# A minibinder against a bacterial mercury transporter

The starting design was a 93-residue minibinder that laid a sheet of β-strands across the helices and adjoining loops of a bacterial mercury transporter, whose sequence here may represent a single domain. All structures were computed, and every statement about binding was inferred from them without any measurement.

Target: MTAIKVEGMSCEHCVQSVTKALESIPGLENIHVDLQKKQAQFTAKGPISMDLVHQAIRKIGFESSDMDS

Starting design: SNLREVEVDLELLKFKDGSVTVLERTVMRFTARSAKDAARIIADYVMDELGLDEKKTEISHDQNLKGDLLVFLEDENGNFWQVEAYGFARHLQ

Backbone model:
């Protein structure tokens, strides 16, 4: 289970948009976007580029980053 | 609220079957009182371009952290579009 921060979402259509952007990345499964937590969670079948994940979300207008350590 | 002249660069996206496609890039100029007002004007333009029925289309909007305006449209069949309106923050607060 991988979690990322997603900032700038304020509505359910924003959540839908981020979900659909993540669905466009091959190998991502079990995608859940949480508006209140400002997070997206997913699992990956095999190695995944986190840069690719972040860029997919940034291209639709939101901020995306790794969770803090 | 005061009417303000607005000029934005628009990018219209369609989401379908695990892909995101840019349908159109254009410049739009109009007057608006607020982000909500601007979002409606943009949505009306997009509905006209796509042949969508206002009564059967759900519309919402957001401003991202950069202040760009995001407009979302979903029709009765579940088709989903997003508009990104760049440069919006320069015109409205």
């Amino acid at each position: 289970m991988t979690a990322i921060k997603v900032e700038g979402m304020s509505c359910e259509h924003c959540v839908q948009s981020v979900t659909k952007a993540l669905e466009s990345i091959p190998g991502l499964e079990n995608i859940h976007v949480d508006l209140q937590k400002k997070q997206a969670q997913f699992t990956a079948k095999g190695p995944i580029s986190m840069d690719l994940v972040h860029q997919a979300i940034r291209k639709i207008g939101f901020e995306s980053s790794d969770m803090d350590s | 609220s005061n009417l303000r002249e607005v000029e934005v660069d628009l990018e219209l996206l369609k989401f379908k079957d695990g892909s995101v496609t840019v349908l159109e890039r254009t410049v739009m100029r109009f007057t608006a009182r607020s982000a909500k007002d601007a979002a409606r004007i943009i949505a009306d333009y997009v509905m006209d371009e796509l042949g969508l029925d206002e009564k059967k289309t759900e519309i919402s909007h957001d401003q991202n952290l950069k202040g760009d305006l995001l407009v979302f449209l979903e029709d009765e069949n579940g088709n989903f579009w997003q508009v990104e309106a760049y440069g919006f923050a320069r015109h409205l607060q």

Binder residues Phe72, Phe80 and Phe15 lined the target helix running from His13 past Lys20, with Phe15 also reaching target Ile60. Around them, binder Ser60, Asp62, Asn64, Glu74 and Gln82 made hydrogen bonds to the target. Each mutant of the binder was made from, and compared with, the best design up to that point, called the parent sequence.

## The helix-facing sheet and its surroundings

The first mutant combined Phe15 to Ile with Phe80 to His. Phe15 had rested against target Lys20 and Ile60, and Phe80 against target His13, Gln16, Ser17 and Lys20. The predicted effect was strongly negative, and no reliable bound arrangement emerged. Isoleucine is smaller than phenylalanine and histidine more polar, so lost hydrophobic coverage at either site was a plausible cause.

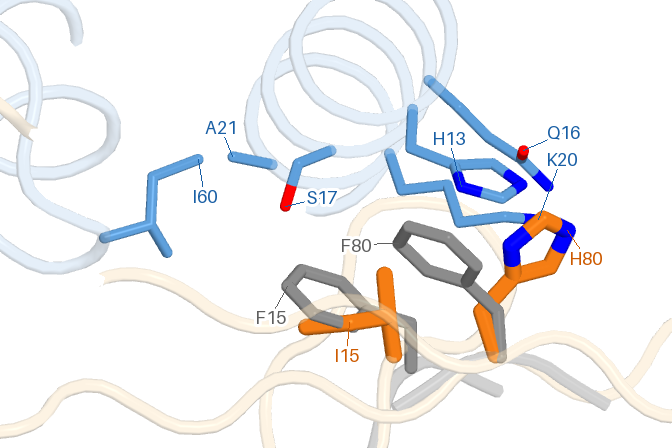
Phe15 to Ile and Phe80 to His, overlaid on the parent's pose, with old side chains gray, new ones orange, and target residues including His13, Lys20 and Ile60 blue. Each close-up shows one of several predicted models, with close polar atoms joined by dashes; the text goes by what most predictions agree on, which may be fewer bonds.

Phe72 to Leu replaced the ring that lay over target Cys11, His13, Cys14 and Ser17. This mutant came out far behind in the prediction and could not be placed on the target with confidence. Since leucine is also hydrophobic, the site probably depended on the reach and flat face of the ring.

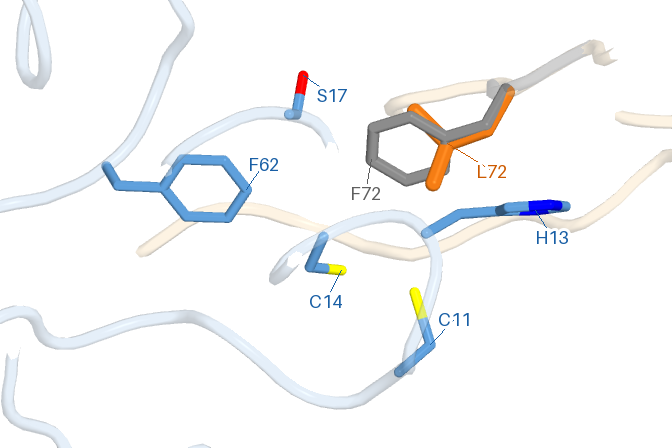
Phe72 to Leu, overlaid on the parent's pose, near target Cys11, His13, Cys14 and Ser17.

Gly18 to Arg was paired with Phe80 to Ser. Gly18, in a loop, had only grazed target Glu23 and Ser24, whereas Phe80 had stretched along the target helix. The pair was inferior by the score. Arg18 leaned on target Glu23 and hydrogen-bonded to its backbone, and Ser80 bonded to target Lys20, but binder Phe72 lost target Cys11 and binder Glu74 lost its bond to target Gln16. The new polar links apparently could not make up for the ring's broad packing.

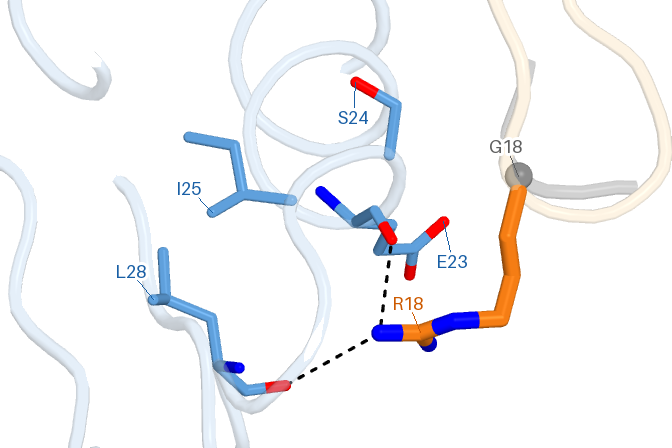
Gly18 to Arg beside target Glu23, Ser24, Ile25 and Leu28.

Phe15 to Tyr and Leu70 to Phe enlarged side chains that had met target Lys20 and Ile60, and target Phe62, respectively. The mutant was far inferior by the score, with no dependable binding mode. A hydroxyl at position 15 may have been costly to bury, or a ring at position 70 too bulky.

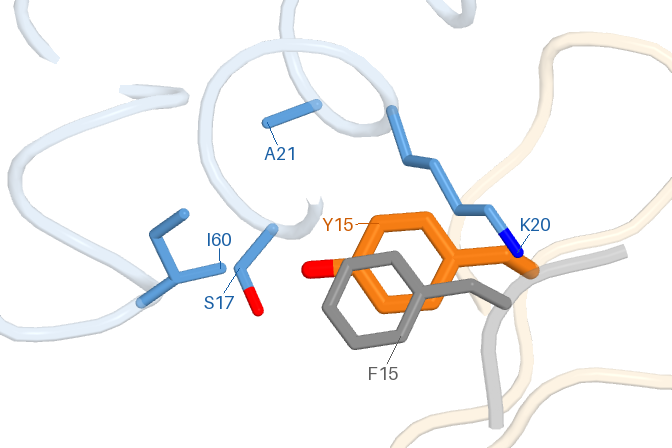
Phe15 to Tyr with target Ser17, Lys20, Ala21 and Ile60.

Asn77 to Asp put a charge on a loop residue that had no lasting contact with the target. The predicted effect was neutral, and the parent sequence was kept. Asp77 also stayed clear of the target, which probably explained the tolerance, although binder Phe15 gained contact with target Ser17.

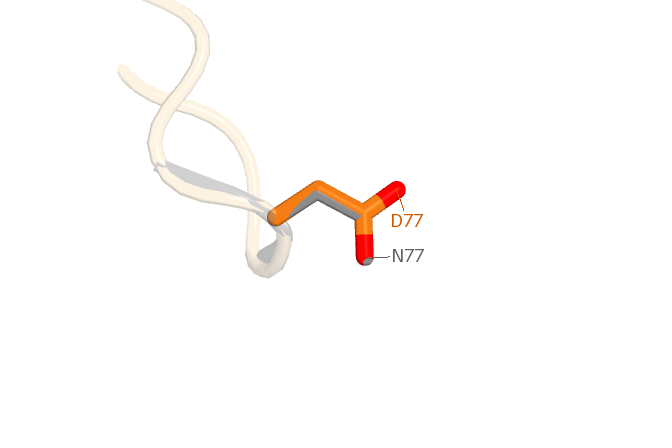
Asn77 to Asp, with no target residue near enough to be drawn.

Phe72 to Trp widened the ring covering target Cys11, His13, Cys14 and Ser17. It came out behind in the prediction. Trp72 kept those partners except Ser17, which binder Phe15 picked up. Binder Asp62 lost target Cys14 and its bond to the target Ser10 backbone, and binder Leu65 lost target Glu63. Taken with the leucine mutant, this suggested a site sized for phenylalanine, where extra bulk disturbed neighbouring contacts.

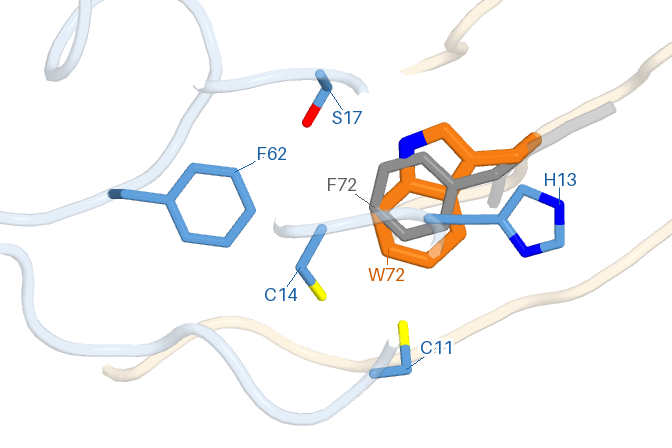
Phe72 to Trp with target Cys11, His13, Cys14, Ser17 and Phe62.

## The first strand, its loop and the region around target Ile60

Lys14 to Glu came together with Gly18 to Tyr. Lys14 had made no persistent target contact, and Gly18 had brushed target Glu23 and Ser24. The predicted effect was strongly positive, and this mutant became the parent sequence. Tyr18 lay against target Glu23, while Glu14 remained out of contact. Binder Phe15 gained target Ser17 and binder Glu74 bonded to target His13, though binder Asp62 lost its bond to the target Ser10 backbone. The tyrosine plausibly extended the interface where glycine had offered no side chain, but the charge reversal at position 14 could also have contributed.

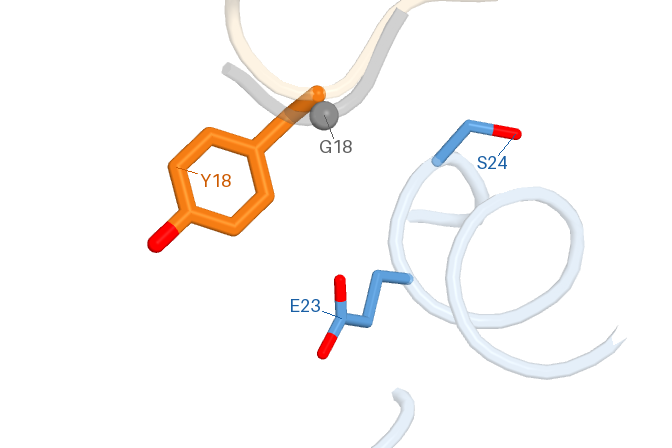
Gly18 to Tyr beside target Glu23 and Ser24.

The next mutant carried Leu13 to Met and Leu70 to Val. Leu13 had just reached target Ile60, and Leu70 had sat against target Phe62. It fell far behind in the prediction, and its position on the target was uncertain. Valine may have been too short to fill the space by Phe62, or the flexible methionine may have fitted poorly.

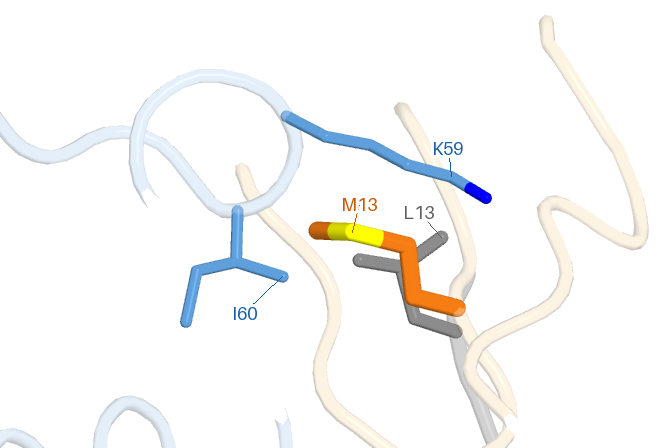
Leu13 to Met near target Lys59 and Ile60.

Phe15 to Leu was combined with Glu74 to Tyr. In the parent sequence, Phe15 touched target Ser17, Lys20 and Ile60, and Glu74 hydrogen-bonded to target His13 and Gln16. By the score the mutant was greatly inferior, and no trustworthy complex was obtained. Leucine may have failed to span the target helices as the ring had, although tyrosine could also have crowded a polar site.

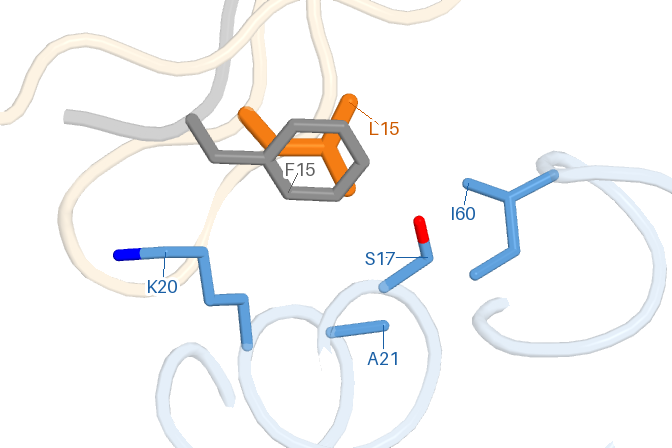
Phe15 to Leu with target Ser17, Lys20, Ala21 and Ile60.

Glu74 to Asn and Glu84 to Leu removed two negative charges. Glu74 had bonded to target His13 and Gln16, and Glu84 had rested on target Ile60. The mutant came out about level in the prediction and was not carried forward. Asn74 kept the same hydrogen-bond partners, so those bonds did not seem to need a charge, while Leu84 met target Gly61 in place of Ile60. Binder Asp62 regained the target Ser10 backbone, and binder Phe80 lost target His13.

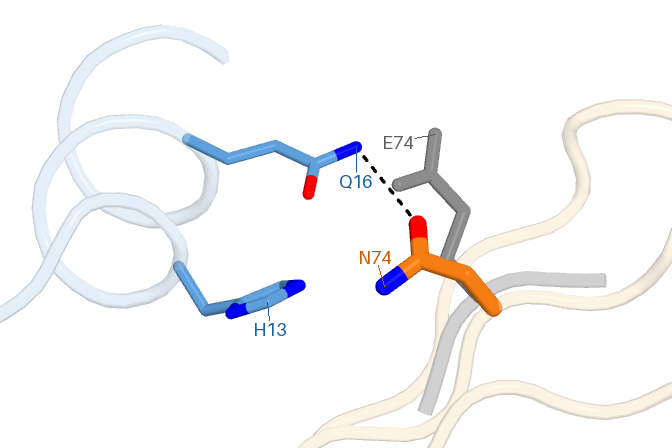
Glu74 to Asn beside target His13 and Gln16.

Leu13 to Val and Tyr18 to Ile introduced β-branched side chains where the parent sequence had grazed target Ile60 and leaned on target Glu23, respectively. The predicted effect was large and negative. Val13 made no stable contact, and Ile18 only skimmed target Glu23 and Ser24. Binder Glu74 lost its hydrogen bonds to the target, though binder Asp62 gained target Cys11. Both replacements were shorter, so lost reach at either position may have been responsible.

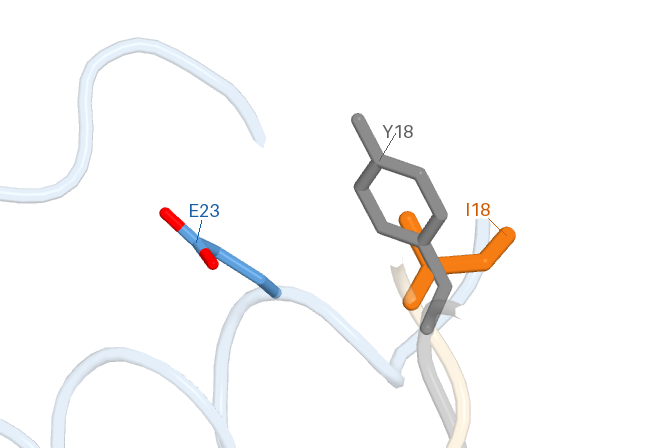
Tyr18 to Ile beside target Glu23.

Glu84 to Ile, made alone, changed a residue lying against target Ile60. This mutant came out ahead in the prediction and became the parent sequence. Ile84 kept that contact, and binder Asp62 recovered its bond to the target Ser10 backbone. A hydrocarbon probably suited the nonpolar partner better than a carboxylate had. Shape may have mattered too, since Leu84, alongside Asn74, had missed Ile60 and brought no gain.

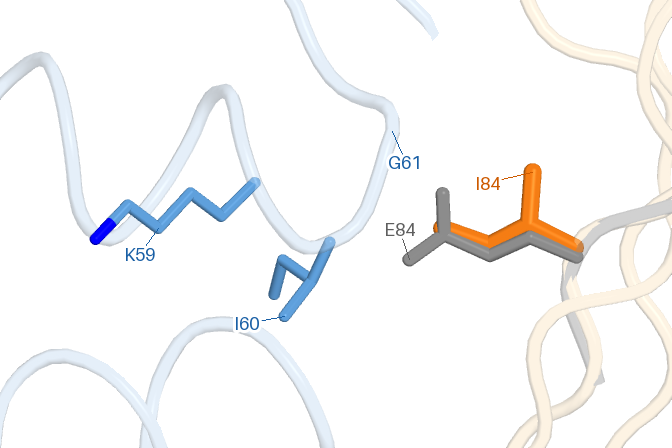
Glu84 to Ile with target Lys59, Ile60 and Gly61.

## The aromatic centre and its rim

Phe15 to His and Phe80 to Tyr made two rings more polar. Phe15 had bridged target Ser17, Lys20 and Ile60, and Phe80 had covered target His13, Gln16, Ser17 and Lys20. The result was far inferior by the score, without a convincing placement on the target. Aromatic character alone was apparently insufficient at one or both sites, perhaps because polar groups are costly to remove from water.

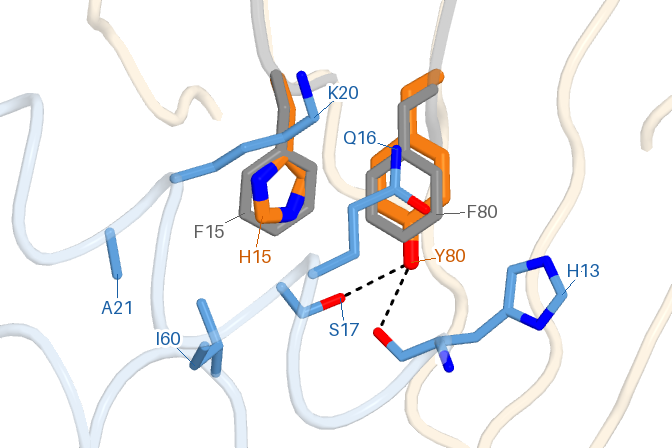
Phe15 to His and Phe80 to Tyr with target His13, Gln16, Ser17, Lys20 and Ile60.

Ser19 to Glu lengthened a residue in glancing contact with target Ser24. The score was essentially unchanged, and the parent sequence stayed. Glu19 touched Ser24 just as lightly, so the added charge probably remained in solvent.

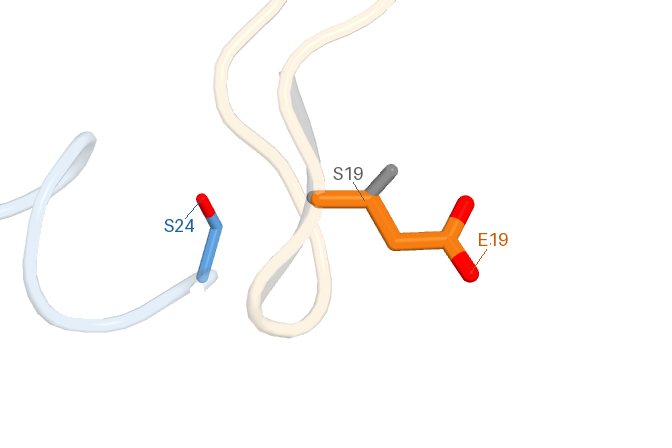
Ser19 to Glu near target Ser24.

Glu58 to Gln accompanied Leu65 to His. Glu58 had lain against target His13, and Leu65 had spread over target Glu7, Gly8 and Glu63. The predicted effect was negative. Gln58 scarcely reached His13, while His65 touched and hydrogen-bonded to Glu63 but left Glu7 and Gly8. The new bond seemingly did not repay the packing lost across the two sites.

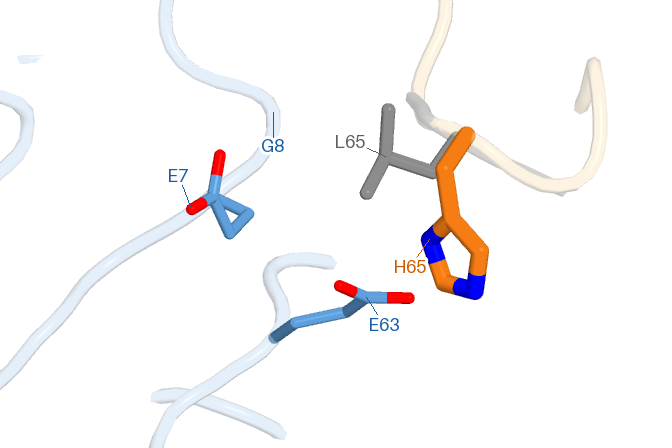
Leu65 to His with target Glu7, Gly8 and Glu63.

Glu74 to Arg reversed the charge of a residue that, in this parent sequence, only brushed target His13 and Gln16. The mutant came out behind in the prediction. Arg74 formed a hydrogen bond to Gln16, so the contacts did not explain the decline. A long, positive side chain may have suited this spot less well than glutamate or asparagine.

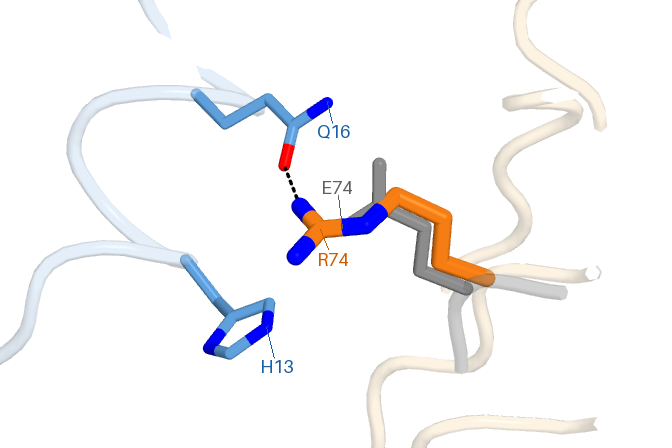
Glu74 to Arg beside target His13 and Gln16.

Glu58 to Lys and Phe72 to His altered two neighbours of target His13, with Phe72 also covering target Cys11 and Cys14. The predicted effect was severely negative, and the bound arrangement could not be settled. Loss of the nonpolar ring was a likely cause, given the single mutations at position 72, but the lysine may have added to it.

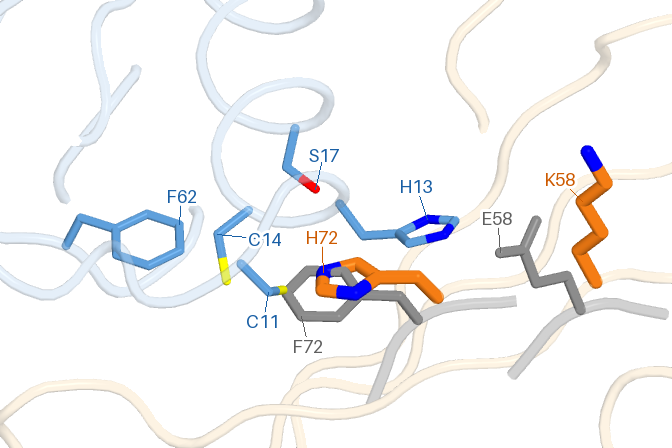
Glu58 to Lys and Phe72 to His with target Cys11, His13, Cys14 and Ser17.

Asp62 to Ala and Gln82 to Asn shortened two polar residues. Asp62 had bonded to the side chain and backbone of target Ser10 and touched target Cys14; Gln82 had bonded to target Ser17 and the target Ile60 backbone. The mutant was roughly equal by the score and was not retained. Ala62 made only faint contacts, Asn82 kept just the Ile60 bond, and the backbone of binder Val20 gained a bond to target Lys59. The lost hydrogen bonds may have been worth little in competition with water, or the new one may have compensated.

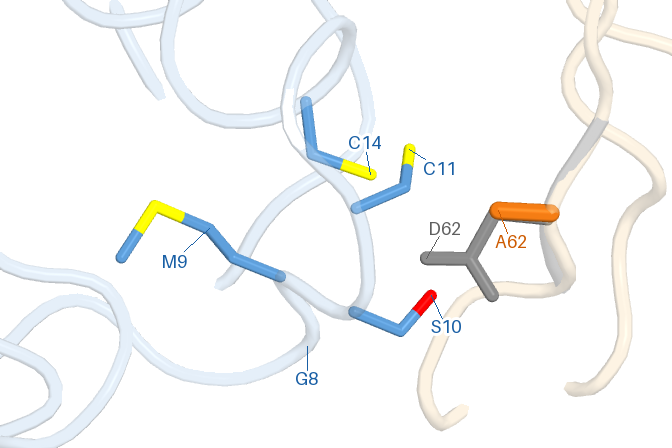
Asp62 to Ala near target Ser10, Cys11 and Cys14.

Leu13 to Glu changed a side chain that by now sat against target Ile60. It proved inferior by the score. Glu13 made only marginal contact with target Lys59 and Ile60, suggesting that a nearby positive charge could not compensate for lost nonpolar packing.

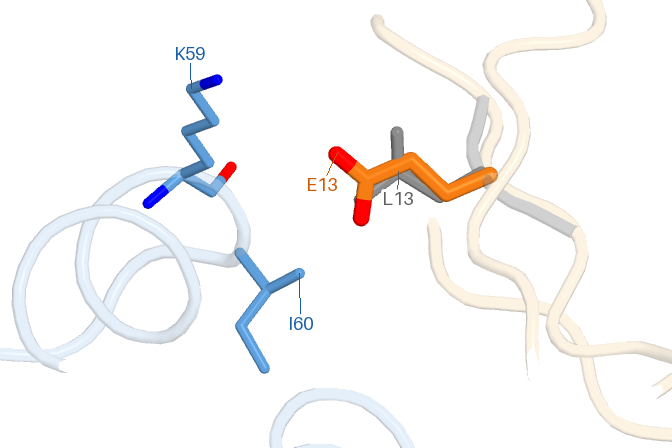
Leu13 to Glu near target Lys59 and Ile60.

## The whole interface

The best design carried Lys14 to Glu, Gly18 to Tyr and Glu84 to Ile. It came out far ahead of the starting design in the prediction, with a confidently modelled interface.

Final design: SNLREVEVDLELLEFKDYSVTVLERTVMRFTARSAKDAARIIADYVMDELGLDEKKTEISHDQNLKGDLLVFLEDENGNFWQVIAYGFARHLQ

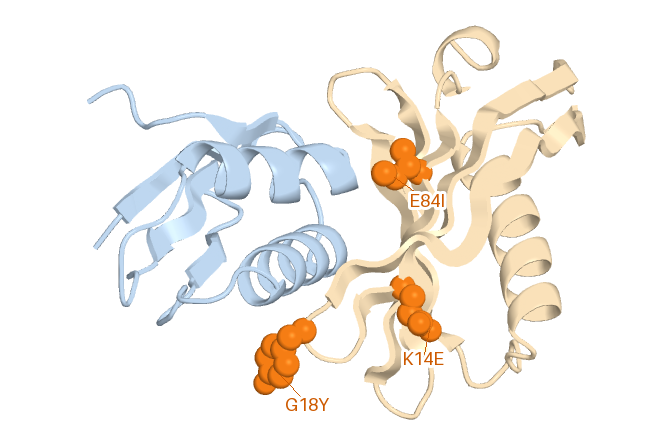
The final complex, with the target pale blue, the binder pale orange and the side chains that differ from the start as orange spheres.

The predictions favored a binder with phenylalanines at positions 15, 72 and 80 along the target helix. The evidence was most direct at 72, where both a smaller and a larger side chain fell behind; 15 and 80 were changed only in pairs of mutations. Beside target Ile60, the preference was for nonpolar Leu13 and Ile84 over glutamate. Paired mutations also supported Tyr18, in the company of Glu14, against target Glu23, Leu70 against target Phe62, and Leu65 across target Glu7, Gly8 and Glu63.

Binder Ser60, Asp62, Asn64 and Gln82 supplied the hydrogen bonds, although 62 and 82 tolerated being shortened together and the others were never varied. The changes to avoid, by these predictions, were resizing the central rings or making them polar, placing arginine at 74 or acidic side chains against target Ile60, and trading broad packing for an isolated hydrogen bond.